Interviewer: A tyrosine on one helix of the target, a SPOR domain-containing protein, meets both CDR2 and CDR3 of a nanobody binder.

The target sequence is: MMYFKSFCLGILLMFANALHAQDSALIVKTPQNLDDVLERKLSLDKKRLAKNQYTIQIFSGNYEAAKVYLDSFSRAFPSRYAKLSFETPNYKIRVGKFATRLEGIQTLDTLRVKFLEAFLLKP

The starting nanobody is: QVQLVESGGGLVQAGGSLRLSCAASGRTSRLQSMGWFRRAPGKEREFVATILFQFDPTFYTDSVKGRFTISRDHAKNTVSLQMNSLRPEDTAVYYCAATKVMNVAKRAGEYDYWGQGTRVTVSA

The predicted pose of the binder on its target:
């Protein structure tokens, strides 16, 4: 029985050199292979979580207002991500990308000073 | 629970200028925009100008573009309408209006709070 922790970090380096280290073994299903499978699953789970990023909606309404607010927001906060989206019948302005709701709360509180009804969502 | 009080109306010759002011009082923290409407005798209220409270962008009806300027004084919670190059067809009662809706609102029905109006008369 091979221990999970003894191969965790070393496998990342051996992946780059798989031809040199492990090409003589067919597909060896050892504890080393099990450690690789577990690390791959953790990486995939992390990517799935990042795929469902939170954002902040600051506006929903007509195109004329949305265009003006997007331009004004971008000038006031040039480093913040902002996107105009259409979801019938309204145009939405969504700002920021956050991996979790908690990461977005500080930004939400800041934005609510000017956009009282802003809220976090996962689009 | 929002009160709007207009001032600055009067009689002026064509080509002249007037500055209207609207002071908002009461529970104003949720207001999202304020604007001006006008009513000529025998006509419905028509949109003149509006200012949105986020970043202060402004919008005007076509007949006043370039002549009228709406502006906001955040410290005094007032909105002003500078009216230049006035014409006899600008003669009307001017109403201040406010709404809690964060849209470009150009219809009277989209505004929840109204002032009593101030008369502007432009003589030929």
């Amino acid at each position: 029985m091979m221990y999970f922790k003894s191969f965790c970090l070393g496998i990342l380096l051996m992946f780059a050199n798989a031809l040199h280290a492990q090409d003589s073994a067919l597909i060896v299903k050892t504890p080393q292979n099990l450690d690789d499978v577990l690390e791959r699953k953790l990486s995939l789970d992390k990517k799935r979580l990042a795929k469902n990023q939170y954002t902040i909606q600051i506006f929903s309404g007509n195109y004329e207002a949305a265009k003006v607010y997007l331009d004004s927001f971008s000038r006031a906060f040039p480093s913040r991500y902002a996107k105009l989206s259409f979801e019938t019948p309204n145009y939405k302005i969504r700002v920021g990308k956050f991996a979790t709701r908690l990461e977005g709360i500080q930004t939400l509180d800041t934005l609510r000073v000017k956009f009282l009804e802003a809220f976090l969502l996962k689009p | 629970q929002v009160q709007l009080v207009e001032s600055g109306g009067g009689l002026v010759q064509a080509g002249g200028s007037l500055r209207l002011s609207c002071a908002a009082s009461g529970r104003t923290s949720r207001l999202q925009s304020m604007g001006w409407f006008r009513r000529a005798p025998g006509k419905e209220r028509e949109f003149v100008a509006t200012i949105l409270f986020q970043f202060d962008p402004t919008f005007y009806t076509d007949s006043v573009k370039g002549r009228f300027t709406i502006s906001r004084d955040h410290a005094k919670n007032t909105v002003s309408l500078q009216m230049n190059s006035l014409r006899p067809e600008d003669t009307a009662v001017y109403y201040c209006a406010a709404t809690k809706v964060m849209n470009v609102a150009k219809r009277a029905g989209e505004y929840d709070y109204w002032g009593q109006g101030t008369r502007v008369t432009v003589s030929a």

What surrounds that tyrosine?

Designer: It is the target's Y69, in a site that includes helical E64 and V68, strand residues F59 and N62, and F115 in a loop. All structures and binding outcomes here are computed, not measured. Numbering runs sequentially along each chain, without an antibody scheme. Each trial mutates the parent sequence, meaning the best design so far.

Interviewer: Does F55L strengthen, weaken or preserve binding?

Designer: It weakens it, by this prediction. In CDR2, F55 rests against the target's S72, F73, A76, K114 and F115. With leucine, the binder cannot be placed reliably, which suggests that this patch needs the broad aromatic ring. F55 stays.

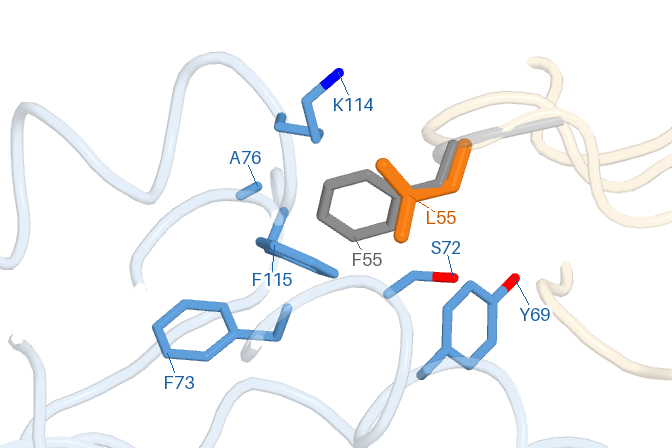
F55L is overlaid on the parent's pose near target Y69, F73 and F115, with the old side chain gray, the new one orange and target residues blue. Only one of the repeated predictions is pictured each time, with dashes for its possible hydrogen bonds; the description keeps to bonds found in a majority of the models.

Interviewer: Does M102I improve or worsen binding?

Designer: It worsens predicted binding greatly. M102, in CDR3, lies against the target's F59, Y69 and F115, while the isoleucine variant has no dependable pose. Flexible methionine probably fits among those rings in a way a branched side chain cannot, and it is retained.

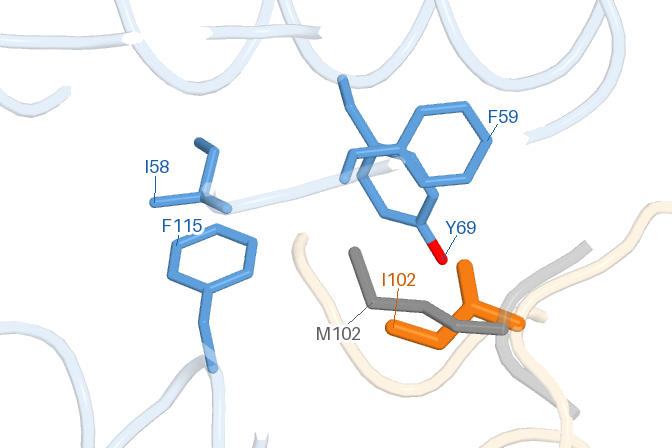
M102I is overlaid on the parent's pose beside target I58, F59, Y69 and F115.

Interviewer: Does V104I reduce the binder's hold?

Designer: No, the modelled hold becomes firmer. This CDR3 valine touches the target's E64 and A65, and isoleucine also reaches V68, although the binder's own F59 loses contact with E64. The extra carbon may cover the helix better. V104I enters the parent sequence.

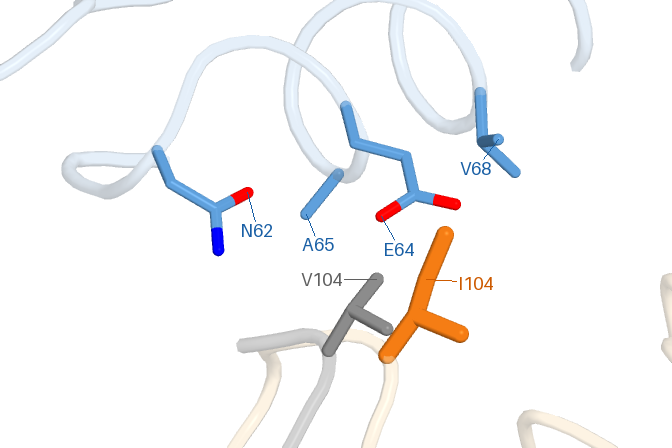
V104I is shown with target N62, E64, A65 and V68.

Interviewer: Is K106R a downgrade from that parent?

Designer: No, a predicted upgrade. K106 in CDR3 forms a salt bridge with the target's E64 in the starting design, but only grazes it in this parent. Arginine makes the bridge, perhaps because its longer reach and broad charged tip meet the carboxylate more easily. K106R is carried forward.

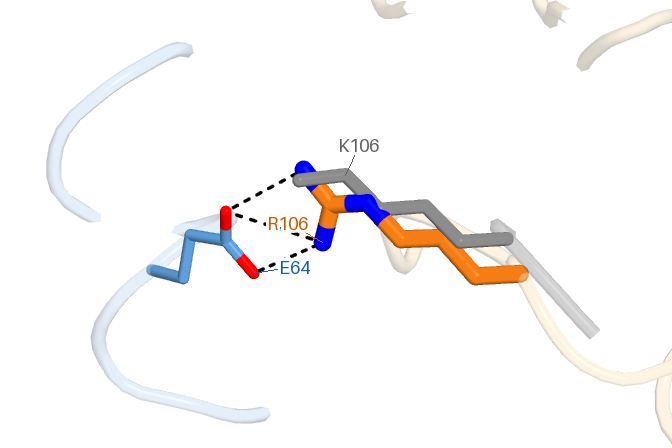
K106R is shown with target E64.

Interviewer: How does the reversal, I104V, fare against the parent sequence?

Designer: It is predicted to fare worse. Both side chains touch the target's E64 and A65 here, and valine adds a backbone hydrogen bond to N62. However, binder R30 loses its salt bridge to target E117, and binder M102 its backbone hydrogen bond to Y69. Isoleucine may help seat the binder as a whole, and it stays.

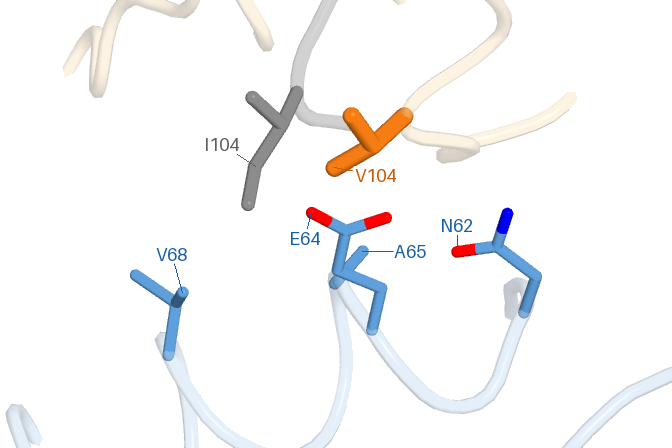
I104V appears beside target N62, E64, A65 and V68.

Interviewer: What is your estimate for Q54I: stronger, weaker or unchanged binding?

Designer: Stronger, as computed. Q54 in CDR2 hydrogen-bonds to the target's Y69 and the backbone of K114. Isoleucine gives up those bonds and nestles against Y69, K114 and F115, while binder M102 loses touch with F115. Aromatic rings and a lysine's hydrocarbon stem plausibly suit a nonpolar partner. Q54I joins the parent sequence.

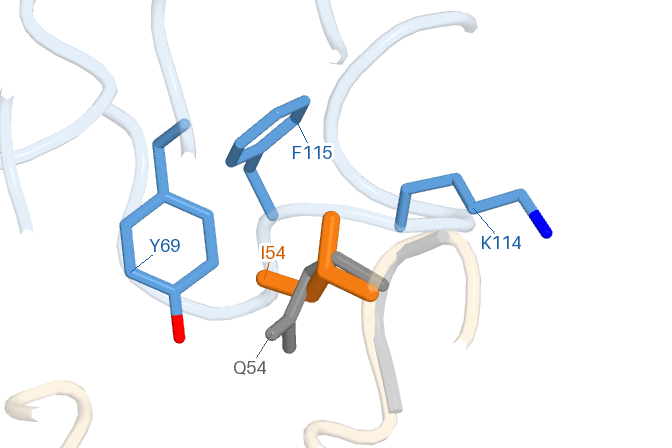
Q54I is shown with target Y69, K114 and F115.

Interviewer: Is binding better or worse with V101S?

Designer: Neither; the prediction looks neutral. Neither valine nor serine makes a steady target contact at this CDR3 position, which probably explains the tolerance. The parent sequence keeps V101.

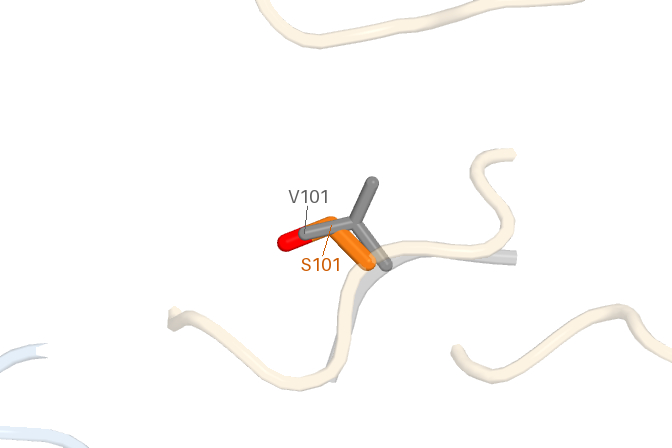
V101S is shown with no target residue near enough to draw.

Interviewer: Does R106H loosen the hold on the target?

Designer: Yes, the expected hold is much reduced. Histidine still touches the target's E64 and hydrogen-bonds to it, but the salt bridge is gone. Being shorter and mostly uncharged, it seems a poor substitute, so arginine remains.

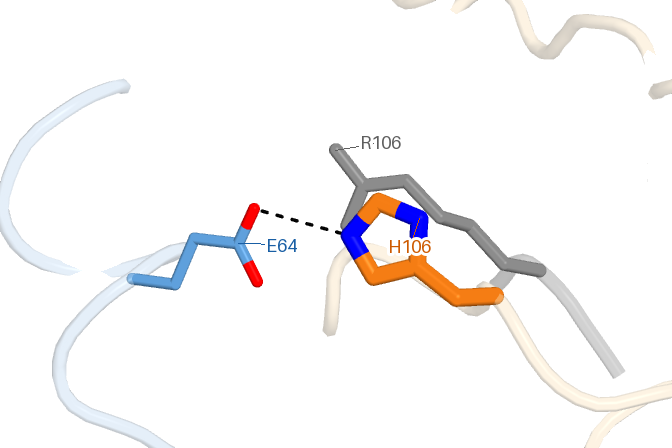
R106H appears beside target E64.

Interviewer: Should R106I count as a downgrade?

Designer: Yes, a predicted downgrade. Isoleucine has no charge to pair with the target's E64, and no lasting contact replaces arginine's bridge. The mutation is set aside.

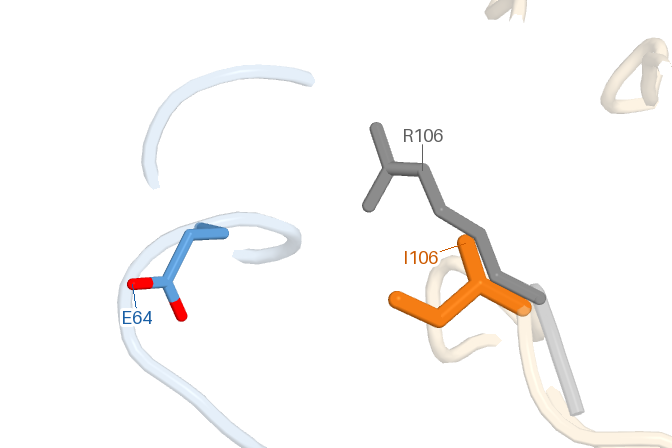
R106I is shown with target E64.

Interviewer: How does R106V fare?

Designer: Far worse in the prediction, so R106 stays. Valine also loses the bridge to the target's E64 and finds nothing steady in return. Lost charge could account for all these replacements falling short, but the contacts do not explain why isoleucine costs less than histidine or valine.

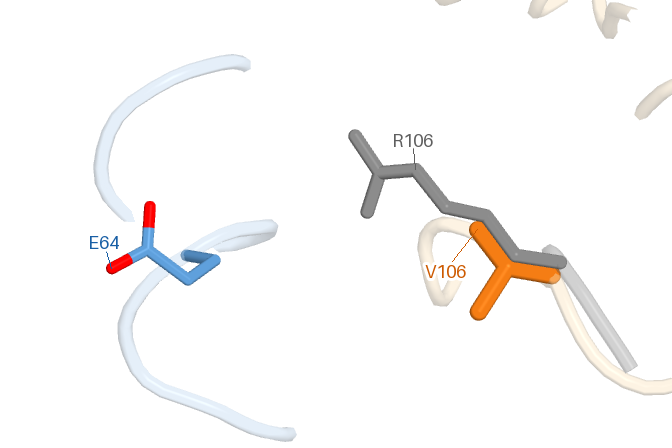
R106V is drawn with target E64.

Interviewer: Would N103V strengthen, weaken or preserve binding?

Designer: Weaken it, by this prediction. N103 in CDR3 hydrogen-bonds to the backbone of the target's N62, whereas valine merely brushes N62 and A65. Elsewhere, binder Q32 gains a hydrogen bond to Y69 and binder I54 reaches S72, but the binder's L52, F55 and F59 lose contact with target Y69, F115 and V68, respectively. Asparagine's amide may fix the loop's position, and it is kept.

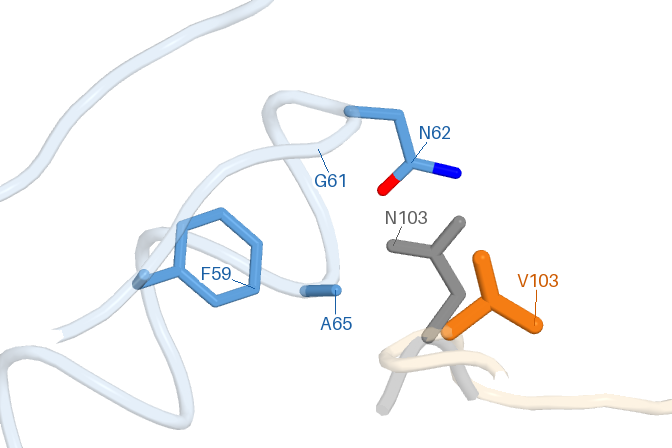
N103V is shown with target F59, G61, N62 and A65.

Interviewer: Does G109D improve or worsen binding?

Designer: Neither, as modelled. This CDR3 position has no steady target contact as glycine or aspartate. Binder I104 slips off the target's V68, apparently at little cost. The parent sequence is unchanged.

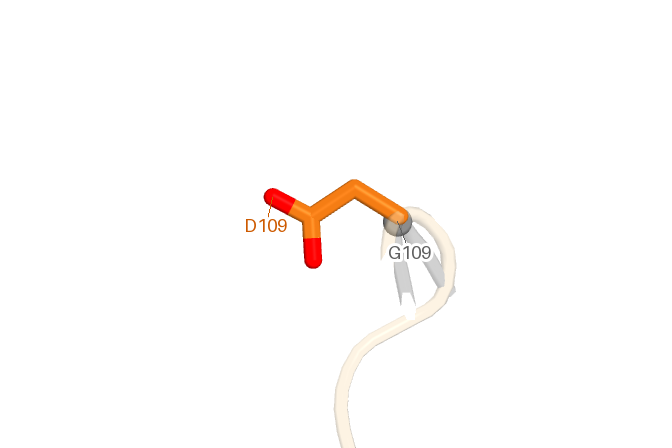
G109D is shown with no target residue close enough to include.

Interviewer: Does M102D reduce the hold?

Designer: Yes, the predicted hold drops sharply. In this parent, methionine contacts the target's F59 and Y69, with a backbone hydrogen bond to Y69. Aspartate yields no trustworthy pose. A short, charged side chain is probably costly to bury against aromatic rings. M102 stays.

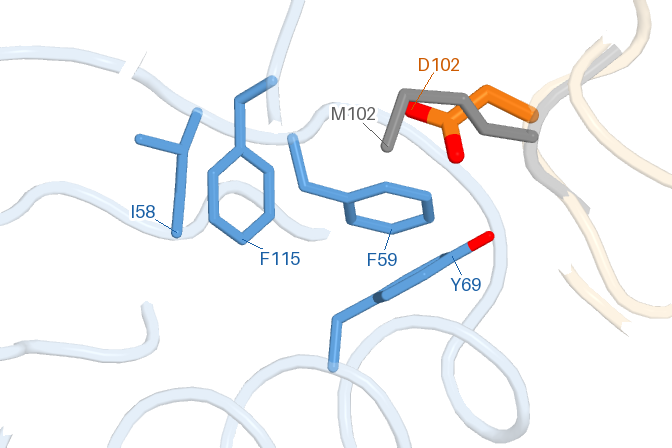
M102D is overlaid on the parent's pose near target I58, F59, Y69 and F115.

Interviewer: Is N103L a downgrade from the parent sequence?

Designer: Yes, a large one by prediction. Leucine loses the hydrogen bond to the target's N62 backbone and only skims N62 and A65. Binder Q32 gains a hydrogen bond to Y69, but L52's contact and M102's backbone bond with that tyrosine disappear, as does I104's contact with V68. As with valine, a nonpolar side chain seems unable to replace the amide, so N103 remains.

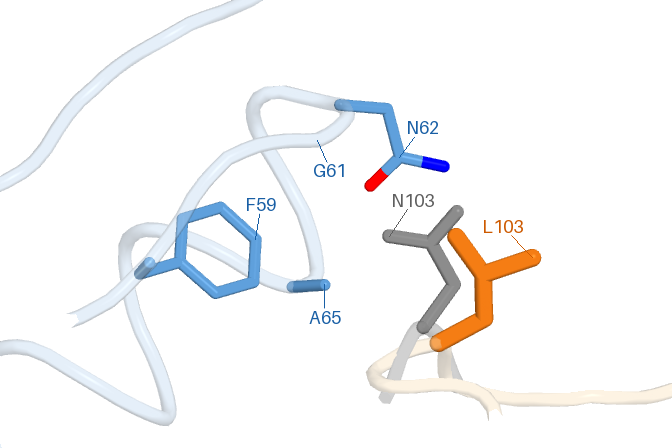
N103L appears beside target F59, G61, N62 and A65.

Interviewer: How does F55T fare against the parent?

Designer: It is predicted to fare far worse. Phenylalanine spans the target's S72, A76, K114 and F115, while threonine reaches only S72, and binder I104 also loses V68. Together with F55L, this suggests that a large ring is needed to cover the patch. F55 is kept.

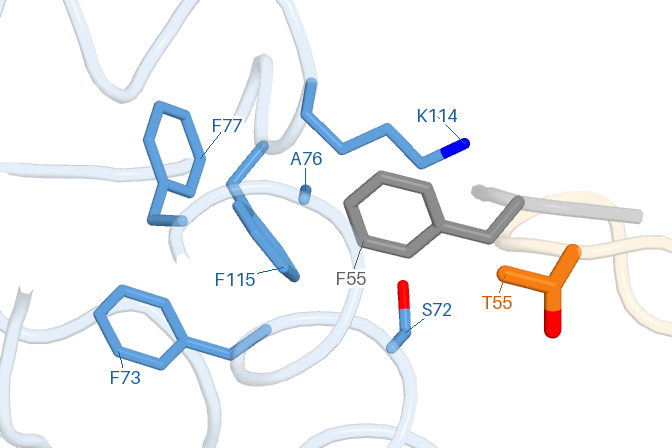
F55T is shown with target S72, F73, A76, F77, K114 and F115.

Interviewer: Which design ranks highest overall?

Designer: The one carrying Q54I, V104I and K106R. It is predicted to bind far better than the start, with moderate confidence in the modelled interface.

Its sequence is: QVQLVESGGGLVQAGGSLRLSCAASGRTSRLQSMGWFRRAPGKEREFVATILFIFDPTFYTDSVKGRFTISRDHAKNTVSLQMNSLRPEDTAVYYCAATKVMNIARRAGEYDYWGQGTRVTVSA

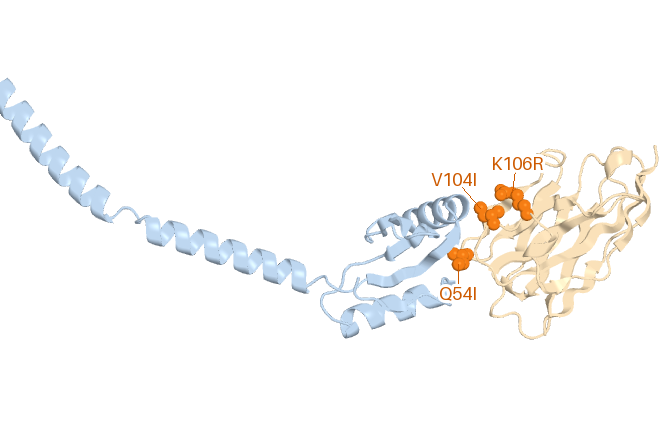
The whole final complex has the target in pale blue and the binder in pale orange, with the side chains changed by Q54I, V104I and K106R as orange spheres.

Interviewer: What does this target want from a binder?

Designer: The predictions favor nonpolar cover around the target's Y69 and F115: isoleucine at binder position 54, an aromatic ring at 55 and flexible methionine at 102. Along the helix, they prefer isoleucine to valine at 104. They also favor specific polar partners, asparagine at 103 for the target's N62 backbone and arginine at 106 for its E64. The binder's R30, L52, P57 and F59 make contacts too, though no trial varies them, while 101 and 109 tolerate the mutations tried. The predictions argue against shrinking 55, putting a branched or acidic side chain at 102, making 103 nonpolar, or removing the positive charge at 106.